Biochemist: Let's begin with the two sequences. The target is a cupin domain-containing protein from Aneurinibacillus, possibly one domain of a longer chain: MQVVKLKNLIEEKQIARAKVLSFDKGDIVNLQVKTGEKIARHQTPCDAVVTVVSGEVLFSAGEEAVRLTPGMLIHLKPHEDHELLAIEDASLLVMKIGENRNCGHHG
The starting binder is a nanobody of 113 residues, numbered straight along the chain: DVQLQASGGGSVQAGGSLRLSCVASQNNIFALAAGWYRQVPGSQRERVALIVLEVIRYAGSVEGRFTISRDNAKNSIYLQMNNLKPEDSAVYYCRAYYRDDYWGQGTQVTVSS

Folding the sequences together gives this model.
Amino acid sequence: MQVVKLKNLIEEKQIARAKVLSFDKGDIVNLQVKTGEKIARHQTPCDAVVTVVSGEVLFSAGEEAVRLTPGMLIHLKPHEDHELLAIEDASLLVMKIGENRNCGHHG
Amino acid sequence: DVQLQASGGGSVQAGGSLRLSCVASQNNIFALAAGWYRQVPGSQRERVALIVLEVIRYAGSVEGRFTISRDNAKNSIYLQMNNLKPEDSAVYYCRAYYRDDYWGQGTQVTVSS
Repeated sequence: MQVVKLKNLIEEKQIARAKVLSFDKGDIVNLQVKTGEKIARHQTPCDAVVTVVSGEVLFSAGEEAVRLTPGMLIHLKPHEDHELLAIEDASLLVMKIGENRNCGHHG
Repeated sequence: DVQLQASGGGSVQAGGSLRLSCVASQNNIFALAAGWYRQVPGSQRERVALIVLEVIRYAGSVEGRFTISRDNAKNSIYLQMNNLKPEDSAVYYCRAYYRDDYWGQGTQVTVSS
């Protein structure tokens, strides 16, 4: 059993990312973004689920845009372009789901 | 290709009012997200007001004094600034976020005591 308590990472940064859980079939990243800051258009090679822990973002994929608030989830297919803009200082969980860490990112 | 033209700045006494305007050169540029930011020399550009879809957010220092609005028919956004203070003096920049970021050239606001 792995237990993680999320921390505020944006007191000194506008945008922060931390991998908070890692296991054979997935990674979970805590993404934190100050109001008005953006995460530029990108894609991931795996299925991903994004949920908002606190705050609010405009989440865009393709030609669609939606407000994400706590209690909402969004699923992204592999290679689906997406981006976000923080409406309010936001903390999100990005749950990357795949057969292990070989979701196409090599670095 | 996309240009944002900011205007309406000037000099005003403390307690006065100004209305800033920003016009986009193409349709729909303000439809998704738009905002006003300001910068004093030597400091980072700071958010003043943001409209995203129908949601409006203000910096705490201007809430209750400033009002952002959007007129999609005129491809414009506005910032009504009331009860101006010397600390509001800055260059004000309009922003549009529509797949990319677009920024205006800035308009100077100077508030004298």
Where does the nanobody sit?

Structural biologist: On a patch of target strands and loops. Target L58, L85 and I87 offer greasy surface, and charged residues surround them: K38, R41, E63, E83 and R67. In the starting model, binder CDR2 covers the greasy part, with V52 on L58 and I87, L53 on L58 and R67, and V55 on R67 and I87, while binder E54 forms a salt bridge with target R67. Framework R47 lies against target T35. CDR3 handles much of the charged part.

Biochemist: And how do we know whether a mutation helps?

Structural biologist: We have only computed answers: the structures are models, and every rise, fall or tie in binding is a calculation, not a measurement. Each variant is compared with the best design so far.

Biochemist: Start with Y97F in CDR3. Would you class its effect on binding as increased, decreased or unchanged?

Structural biologist: Decreased, by prediction, so the starting design stays the best. Binder Y97 lies against target K38 and L85. Phenylalanine keeps the ring and loses only the hydroxyl, yet the model no longer settles on a placement it trusts. The listed contacts are all packing, so they don't explain why the hydroxyl should matter.

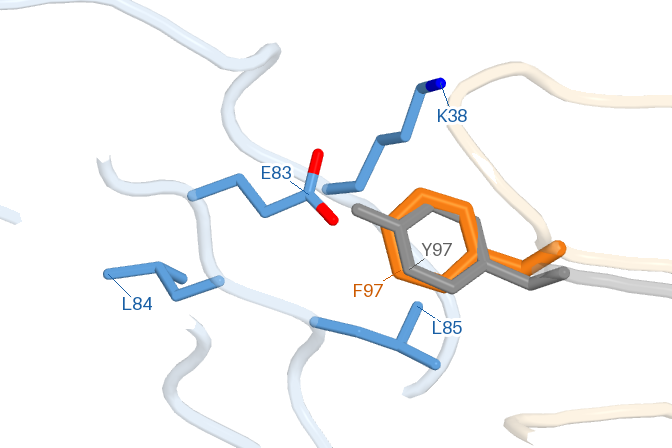
Y97F in close-up, with the old side chain in gray, the new one in orange and target K38, E83, L84 and L85 in blue. In every panel, a dashed line is a polar contact in that particular model; the text follows the consensus of the predictions, so the two can differ.

Biochemist: D101S is also in CDR3. How would you describe its impact on binding?

Structural biologist: Negative, most likely, and the predicted loss is large. We keep the starting design. Binder D101 packs against target K38 and forms a salt bridge with it. Serine is smaller and uncharged, so it can't replace that ion pair, which probably contributes to the fall. The variant's own pose is too uncertain to read.

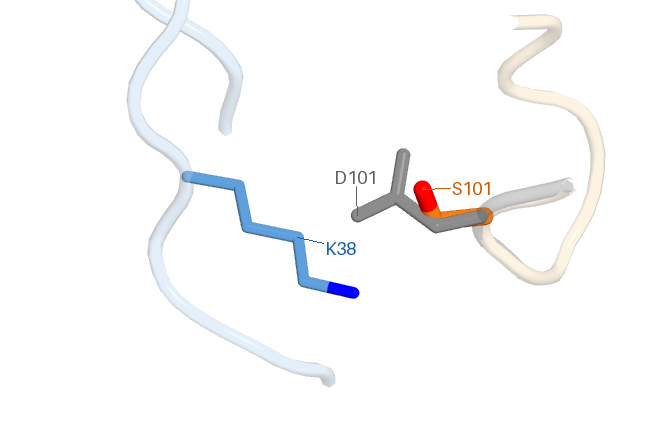
D101S laid onto the earlier design's pose, with target K38.

Biochemist: Would R99E, two residues earlier, be a step backward for this binder?

Structural biologist: Yes, binding is predicted to worsen greatly, and the variant is dropped. In the best design so far, the backbone of binder R99 hydrogen-bonds to target R41, and its side chain forms a salt bridge with target E63. Glutamate reverses the charge, so attraction to E63 likely becomes repulsion. No reliable new contacts emerge.

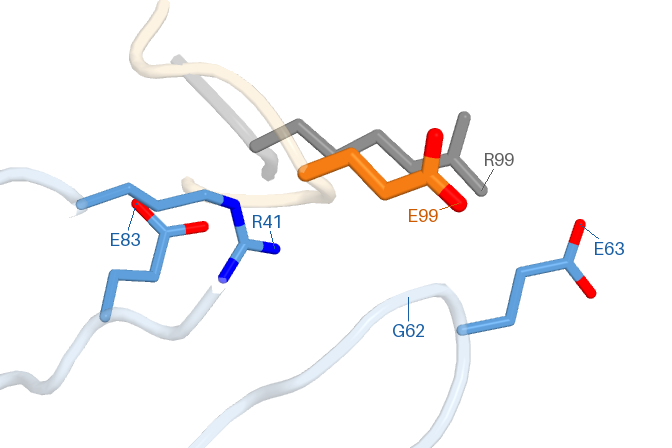
R99E in close-up, with target R41, G62, E63 and E83.

Biochemist: Now R57I, in CDR2. How does that variant compare with the best design so far in its affinity for the target?

Structural biologist: It is predicted to outperform it, and becomes the new best. Binder R57 makes salt bridges with target E56 and E88. I57 gives those up and packs on target T35 and I87 instead. A plausible reason is that a greasy side chain suits greasy I87, and that this outweighs the lost charge pairs.

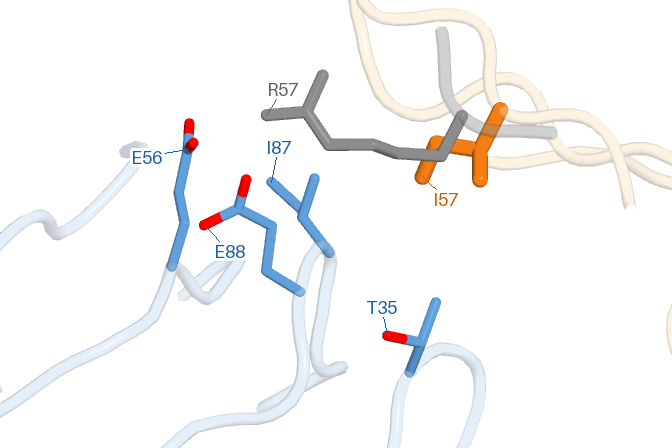
R57I in close-up, with target T35, E56, I87 and E88.

Biochemist: With I57 in place, is R95F in CDR3 harmful or helpful to the complex?

Structural biologist: Harmful, and strongly so in the prediction; the I57 design remains the best. The side chain of binder R95 hydrogen-bonds to the backbone of target G36. Phenylalanine has no polar group to do that, which may be much of the problem. The model finds no dependable placement for the variant.

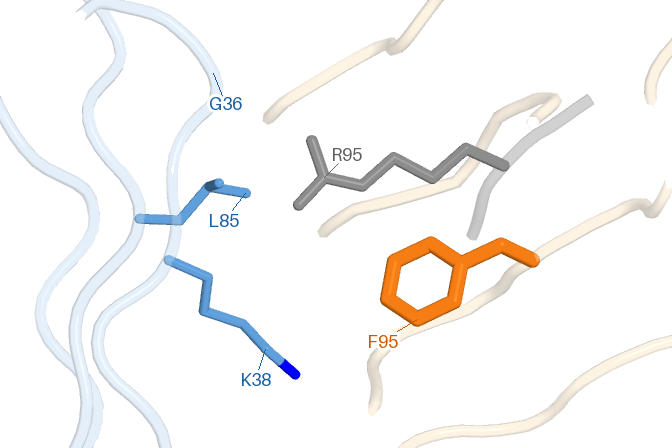
R95F in close-up, with target G36, K38 and L85.

Biochemist: Back to position 101, this time with D101K. Is the interaction with the target likely to be reinforced?

Structural biologist: No, it is likely undermined, with a large predicted drop, so we don't carry it forward. Binder D101 still packs on target K38 and pairs with its charge. Lysine would set positive against positive, and repulsion is the likely consequence. Again the variant has no pose firm enough to interpret.

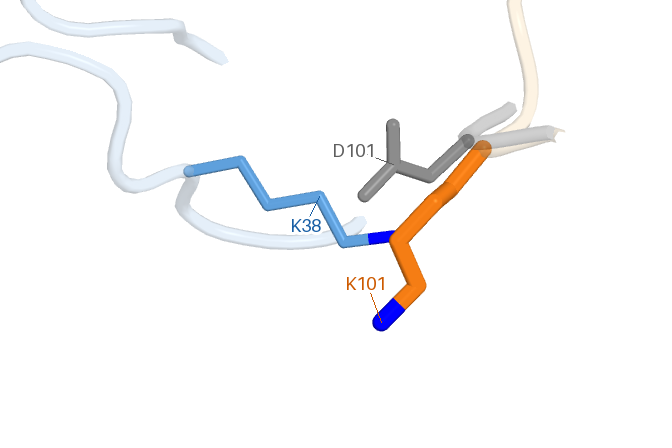
D101K laid onto the earlier design's pose, with target K38.

Biochemist: The next variant has two CDR3 mutations, R95Q+D100Y. Increased, decreased or unchanged binding?

Structural biologist: Decreased, by a wide margin in the prediction, and the I57 design stands. Binder R95 holds the backbone of target G36 through a hydrogen bond, while binder D100 forms a salt bridge with target R41. Tyrosine can't supply D100's negative charge, and glutamine is shorter than arginine. Either change could hurt, and this pair can't separate them.

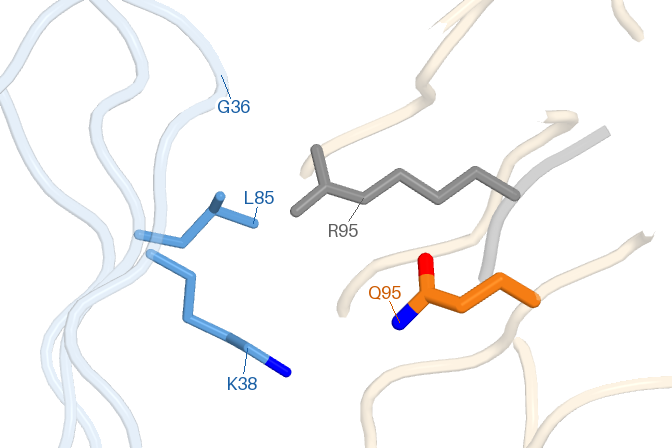
The R95Q part of the variant in close-up, with target G36, K38 and L85.

Biochemist: What impact on binding would you expect from R99N?

Structural biologist: Negative, most likely, and again the predicted loss is large. The best design so far is unchanged. In its model, the backbone of binder R99 still hydrogen-bonds to target R41, but the side chain now lies near R41, a like charge, and the salt bridge with E63 is no longer seen. Removing that positive charge might look like a relief, yet asparagine doesn't deliver one. The contacts don't say why.

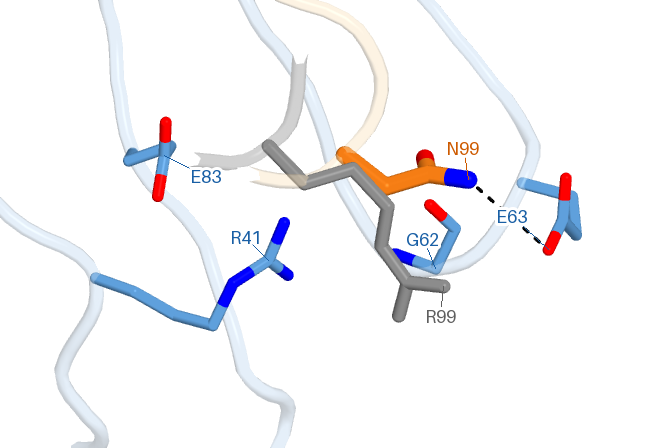
R99N in close-up, with target R41, G62, E63 and E83.

Biochemist: Next is L32W+R99H, which joins a CDR1 mutation to one in CDR3. Would it be a step backward?

Structural biologist: No, a step forward in the prediction, and this variant becomes the new best. Binder L32 only grazes target L58 and A65, whereas W32 packs on target S60, E63 and A65. H99 hydrogen-bonds to target R41, E63 and E83 and packs on R41. The larger aromatic surface and the new polar contacts both look favorable, but the mutations came together, so neither earns the credit alone. Some neighbors shift too: binder R47 leaves target T35 for I87 and E88.

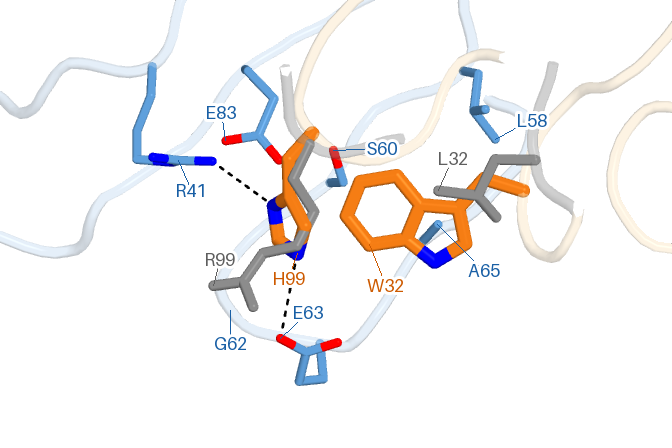
L32W+R99H in close-up, with target R41, L58, S60, G62, E63, A65 and E83.

Biochemist: Then H99Y+D101E, both in CDR3. How does the variant measure up to the best design so far in affinity?

Structural biologist: It is predicted to fall far short, so H99 and D101 stay. Binder H99 loses its hydrogen bonds to target R41, E63 and E83, and Y99 merely packs on E63. E101 keeps both the negative charge and the packing on target K38 that D101 has. The lost polar contacts at 99 are the more visible change, but the pair doesn't prove which mutation does the damage.

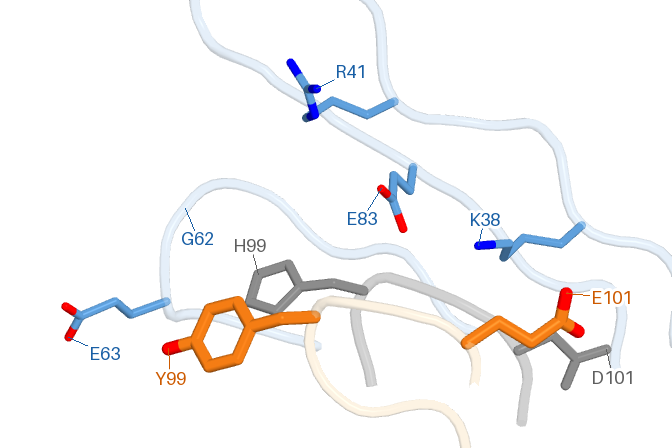
H99Y+D101E in close-up, with target K38, R41, G62, E63 and E83.

Biochemist: Is Y98R, right beside H99, harmful or helpful to the complex?

Structural biologist: Helpful, by prediction, and it is carried forward as the new best. Binder Y98 has a hydrogen bond to target E63, and R98 replaces it with a salt bridge to the same residue. Opposite charges meeting there probably account for the gain. Some CDR2 contacts also rearrange, with binder V55 packing on target I87 again.

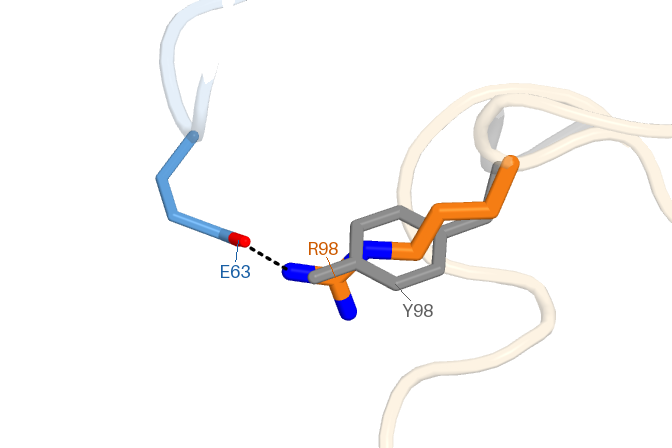
Y98R in close-up, with target E63.

Biochemist: The background has changed, so let's revisit R95F. Is the interaction likely to be reinforced now?

Structural biologist: No, it is likely undermined, and heavily; the R98 design stays in front. This time the model shows more. F95 makes no lasting contact with the target, so the hydrogen bond from binder R95 to the backbone of target G36 goes unreplaced. Binder Y97 also comes away from target L58, and D101 from K38. A few new contacts by W32, V52 and L53 don't make up for it.

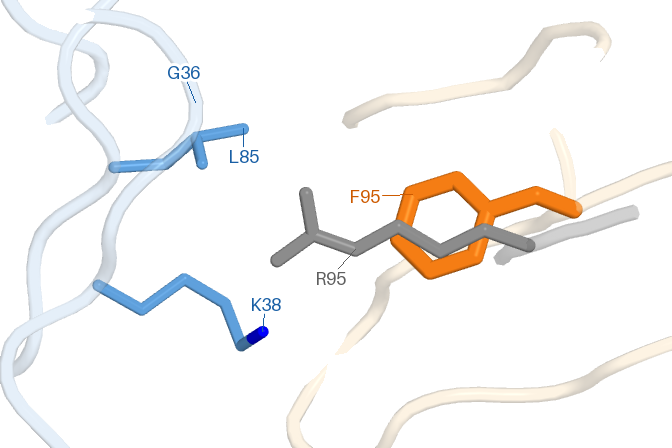
R95F on the newer background in close-up, with target G36, K38 and L85.

Biochemist: Consider A31G+D101K, spanning CDR1 and CDR3. How would you class its effect?

Structural biologist: Decreased, with a large predicted loss, and it goes no further. Binder A31 has no steady contact with the target, while D101 packs on target K38 and forms a salt bridge with it. Like charges at K38 are the likelier trouble, though A31G can't be cleared on this evidence.

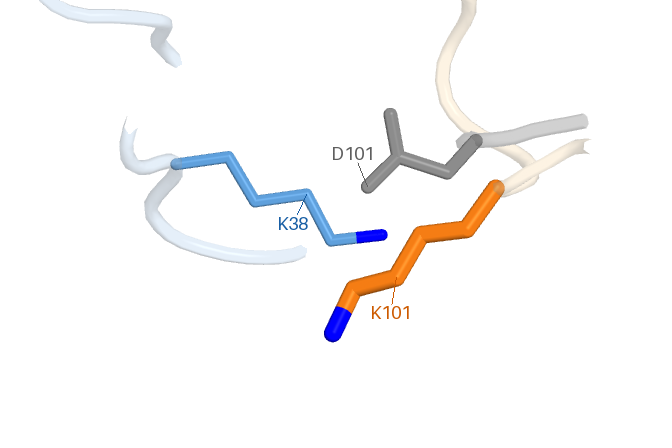
The D101K part of the variant laid onto the earlier design's pose, with target K38.

Biochemist: A31G appears again in A31G+I57R, which restores the original arginine in CDR2. What impact would you expect?

Structural biologist: Negative, most likely, a plain loss in the prediction rather than a huge one. I57 stays. Binder I57 packs on target T35 and I87; R57 recovers the salt bridges with target E56 and E88 but lies near R67, a like charge. That fits the earlier gain from R57I, although A31G, which touches nothing before or after, could play some part.

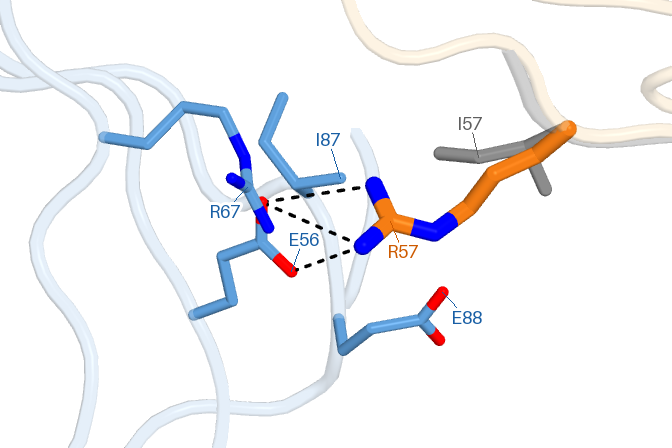
The I57R part of the variant, with the old binder laid onto the new pose and target E56, R67, I87 and E88 drawn.

Biochemist: Would D101K, by itself on this background, be a step backward?

Structural biologist: Yes, binding is predicted to worsen greatly, and D101 is retained. With A31 untouched, the charge reversal opposite target K38 is enough for a large loss. Binder D101's packing and salt bridge there are what lysine puts at risk, though the variant's pose is again unclear.

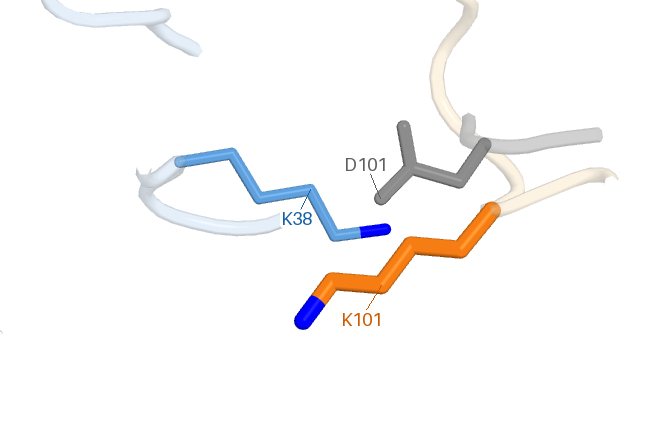
D101K alone, laid onto the earlier design's pose, with target K38.

Biochemist: How does W32K+V52M, in CDR1 and CDR2, compare with the best design so far?

Structural biologist: It is predicted to fall far short, so both original residues remain. Binder W32 packs on target S60, E63 and A65, and V52 on target L58 and I87. Lysine gives up the broad aromatic surface, and methionine changes the shape of a greasy contact. Either may matter; the pair leaves their shares unknown, and no trusted pose helps.

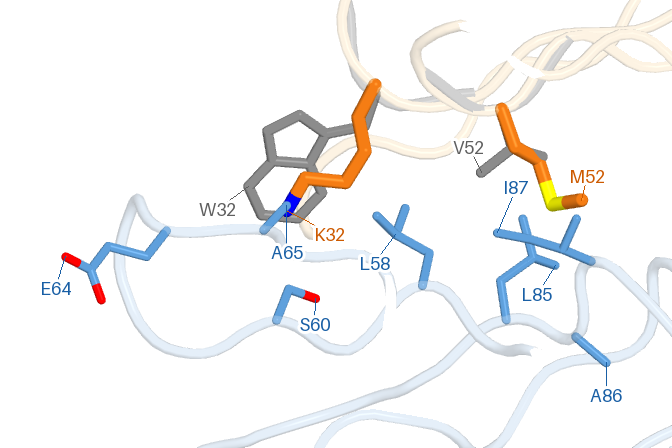
W32K+V52M laid onto the earlier design's pose, with target L58, S60, E64, A65, L85, A86 and I87.

Biochemist: L50V is a smaller change, in CDR2. Harmful or helpful?

Structural biologist: Harmful, and the predicted loss is surprisingly large, so L50 stays. Binder L50 only brushes target G36, and V50 loses even that. Nearby, R47 leaves target T35, and both V55 and I57 lose their packing on I87. The shorter side chain may disturb its neighbors, but the contacts don't fully explain so large a fall.

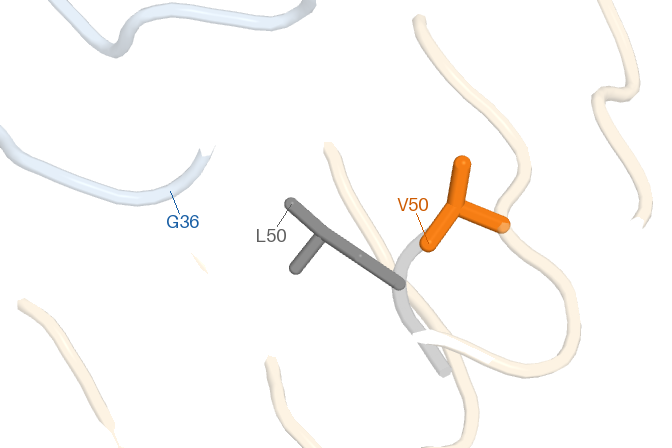
L50V in close-up, with target G36.

Biochemist: Is binding likely to be reinforced by N28G, in CDR1?

Structural biologist: No, it is likely left as is; the prediction is about level, and the best design so far keeps its place. Neither N28 nor G28 has a steady contact with the target, which fits the flat result. Binder H99 gains a hydrogen bond to target R41 and packs on it, without a visible benefit.

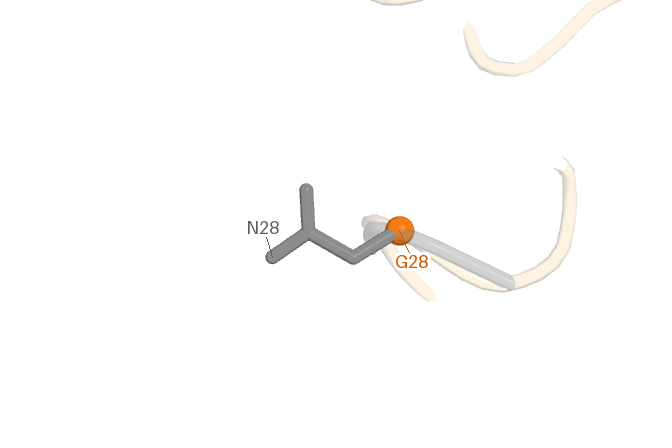
N28G in close-up, with no target residue close enough to be drawn.

Biochemist: And V52A+Y97K, in CDR2 and CDR3: increased, decreased or unchanged?

Structural biologist: Decreased, with a large predicted loss, so it isn't adopted. Binder V52 packs on target L58 and I87, and Y97 on K38, L58 and L85. Alanine offers less greasy surface, and lysine brings a positive charge towards K38. Both are plausible faults, but they can't be told apart here.

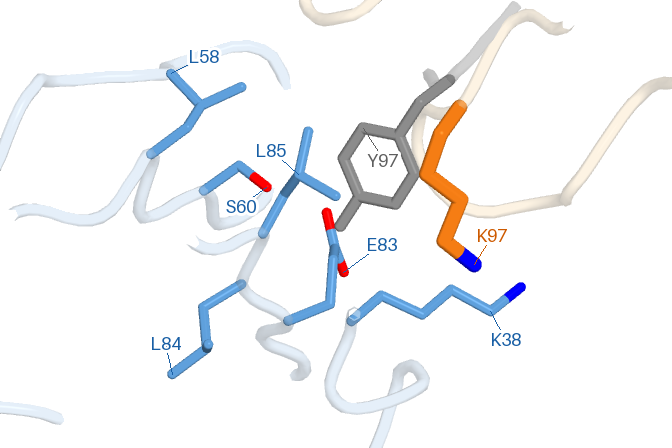
The Y97K part of the variant laid onto the earlier design's pose, with target K38, L58, S60, E83, L84 and L85.

Biochemist: So which design comes out on top?

Structural biologist: The one carrying L32W, R57I, Y98R and R99H, predicted to bind far better than the starting nanobody. Its sequence is: DVQLQASGGGSVQAGGSLRLSCVASQNNIFAWAAGWYRQVPGSQRERVALIVLEVIIYAGSVEGRFTISRDNAKNSIYLQMNNLKPEDSAVYYCRAYRHDDYWGQGTQVTVSS

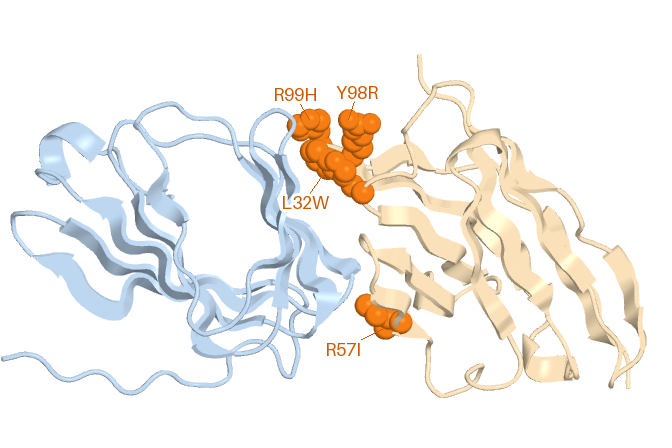
The whole final complex, with the target in pale blue, the binder in pale orange and the side chains that differ from the start as orange spheres.

Biochemist: What does this target want from a binder?

Structural biologist: The predictions favor greasy side chains from CDR2 over target L58 and I87. Isoleucine at 57 does better than arginine there, even though arginine finds acidic partners. V52 belongs to the same patch, but it was only changed alongside other residues, so its own weight is uncertain. L50 seems worth keeping despite its slight contact.

In CDR3, position 101 favors aspartate facing target K38. Serine and lysine both look costly, and glutamate is unresolved because it came with H99Y. Position 95 favors arginine, which reaches the backbone of target G36; phenylalanine fails on two backgrounds, and glutamine was tried only with D100Y. Position 97 favors tyrosine, since even phenylalanine loses ground.

Near target E63 and E83, arginine at 98 and histidine at 99 look well suited. Glutamate and asparagine do poorly at 99, and tyrosine did so in company with D101E. The histidine arrived with W32, so their shares of that gain stay unknown, but a broad aromatic at 32 is a reasonable choice over S60, E63 and A65.

Above all, avoid placing positive charge against K38 or negative charge against E63, and don't assume that a new contact means tighter binding. All of this is modelled; whether the nanobody really binds is still unknown.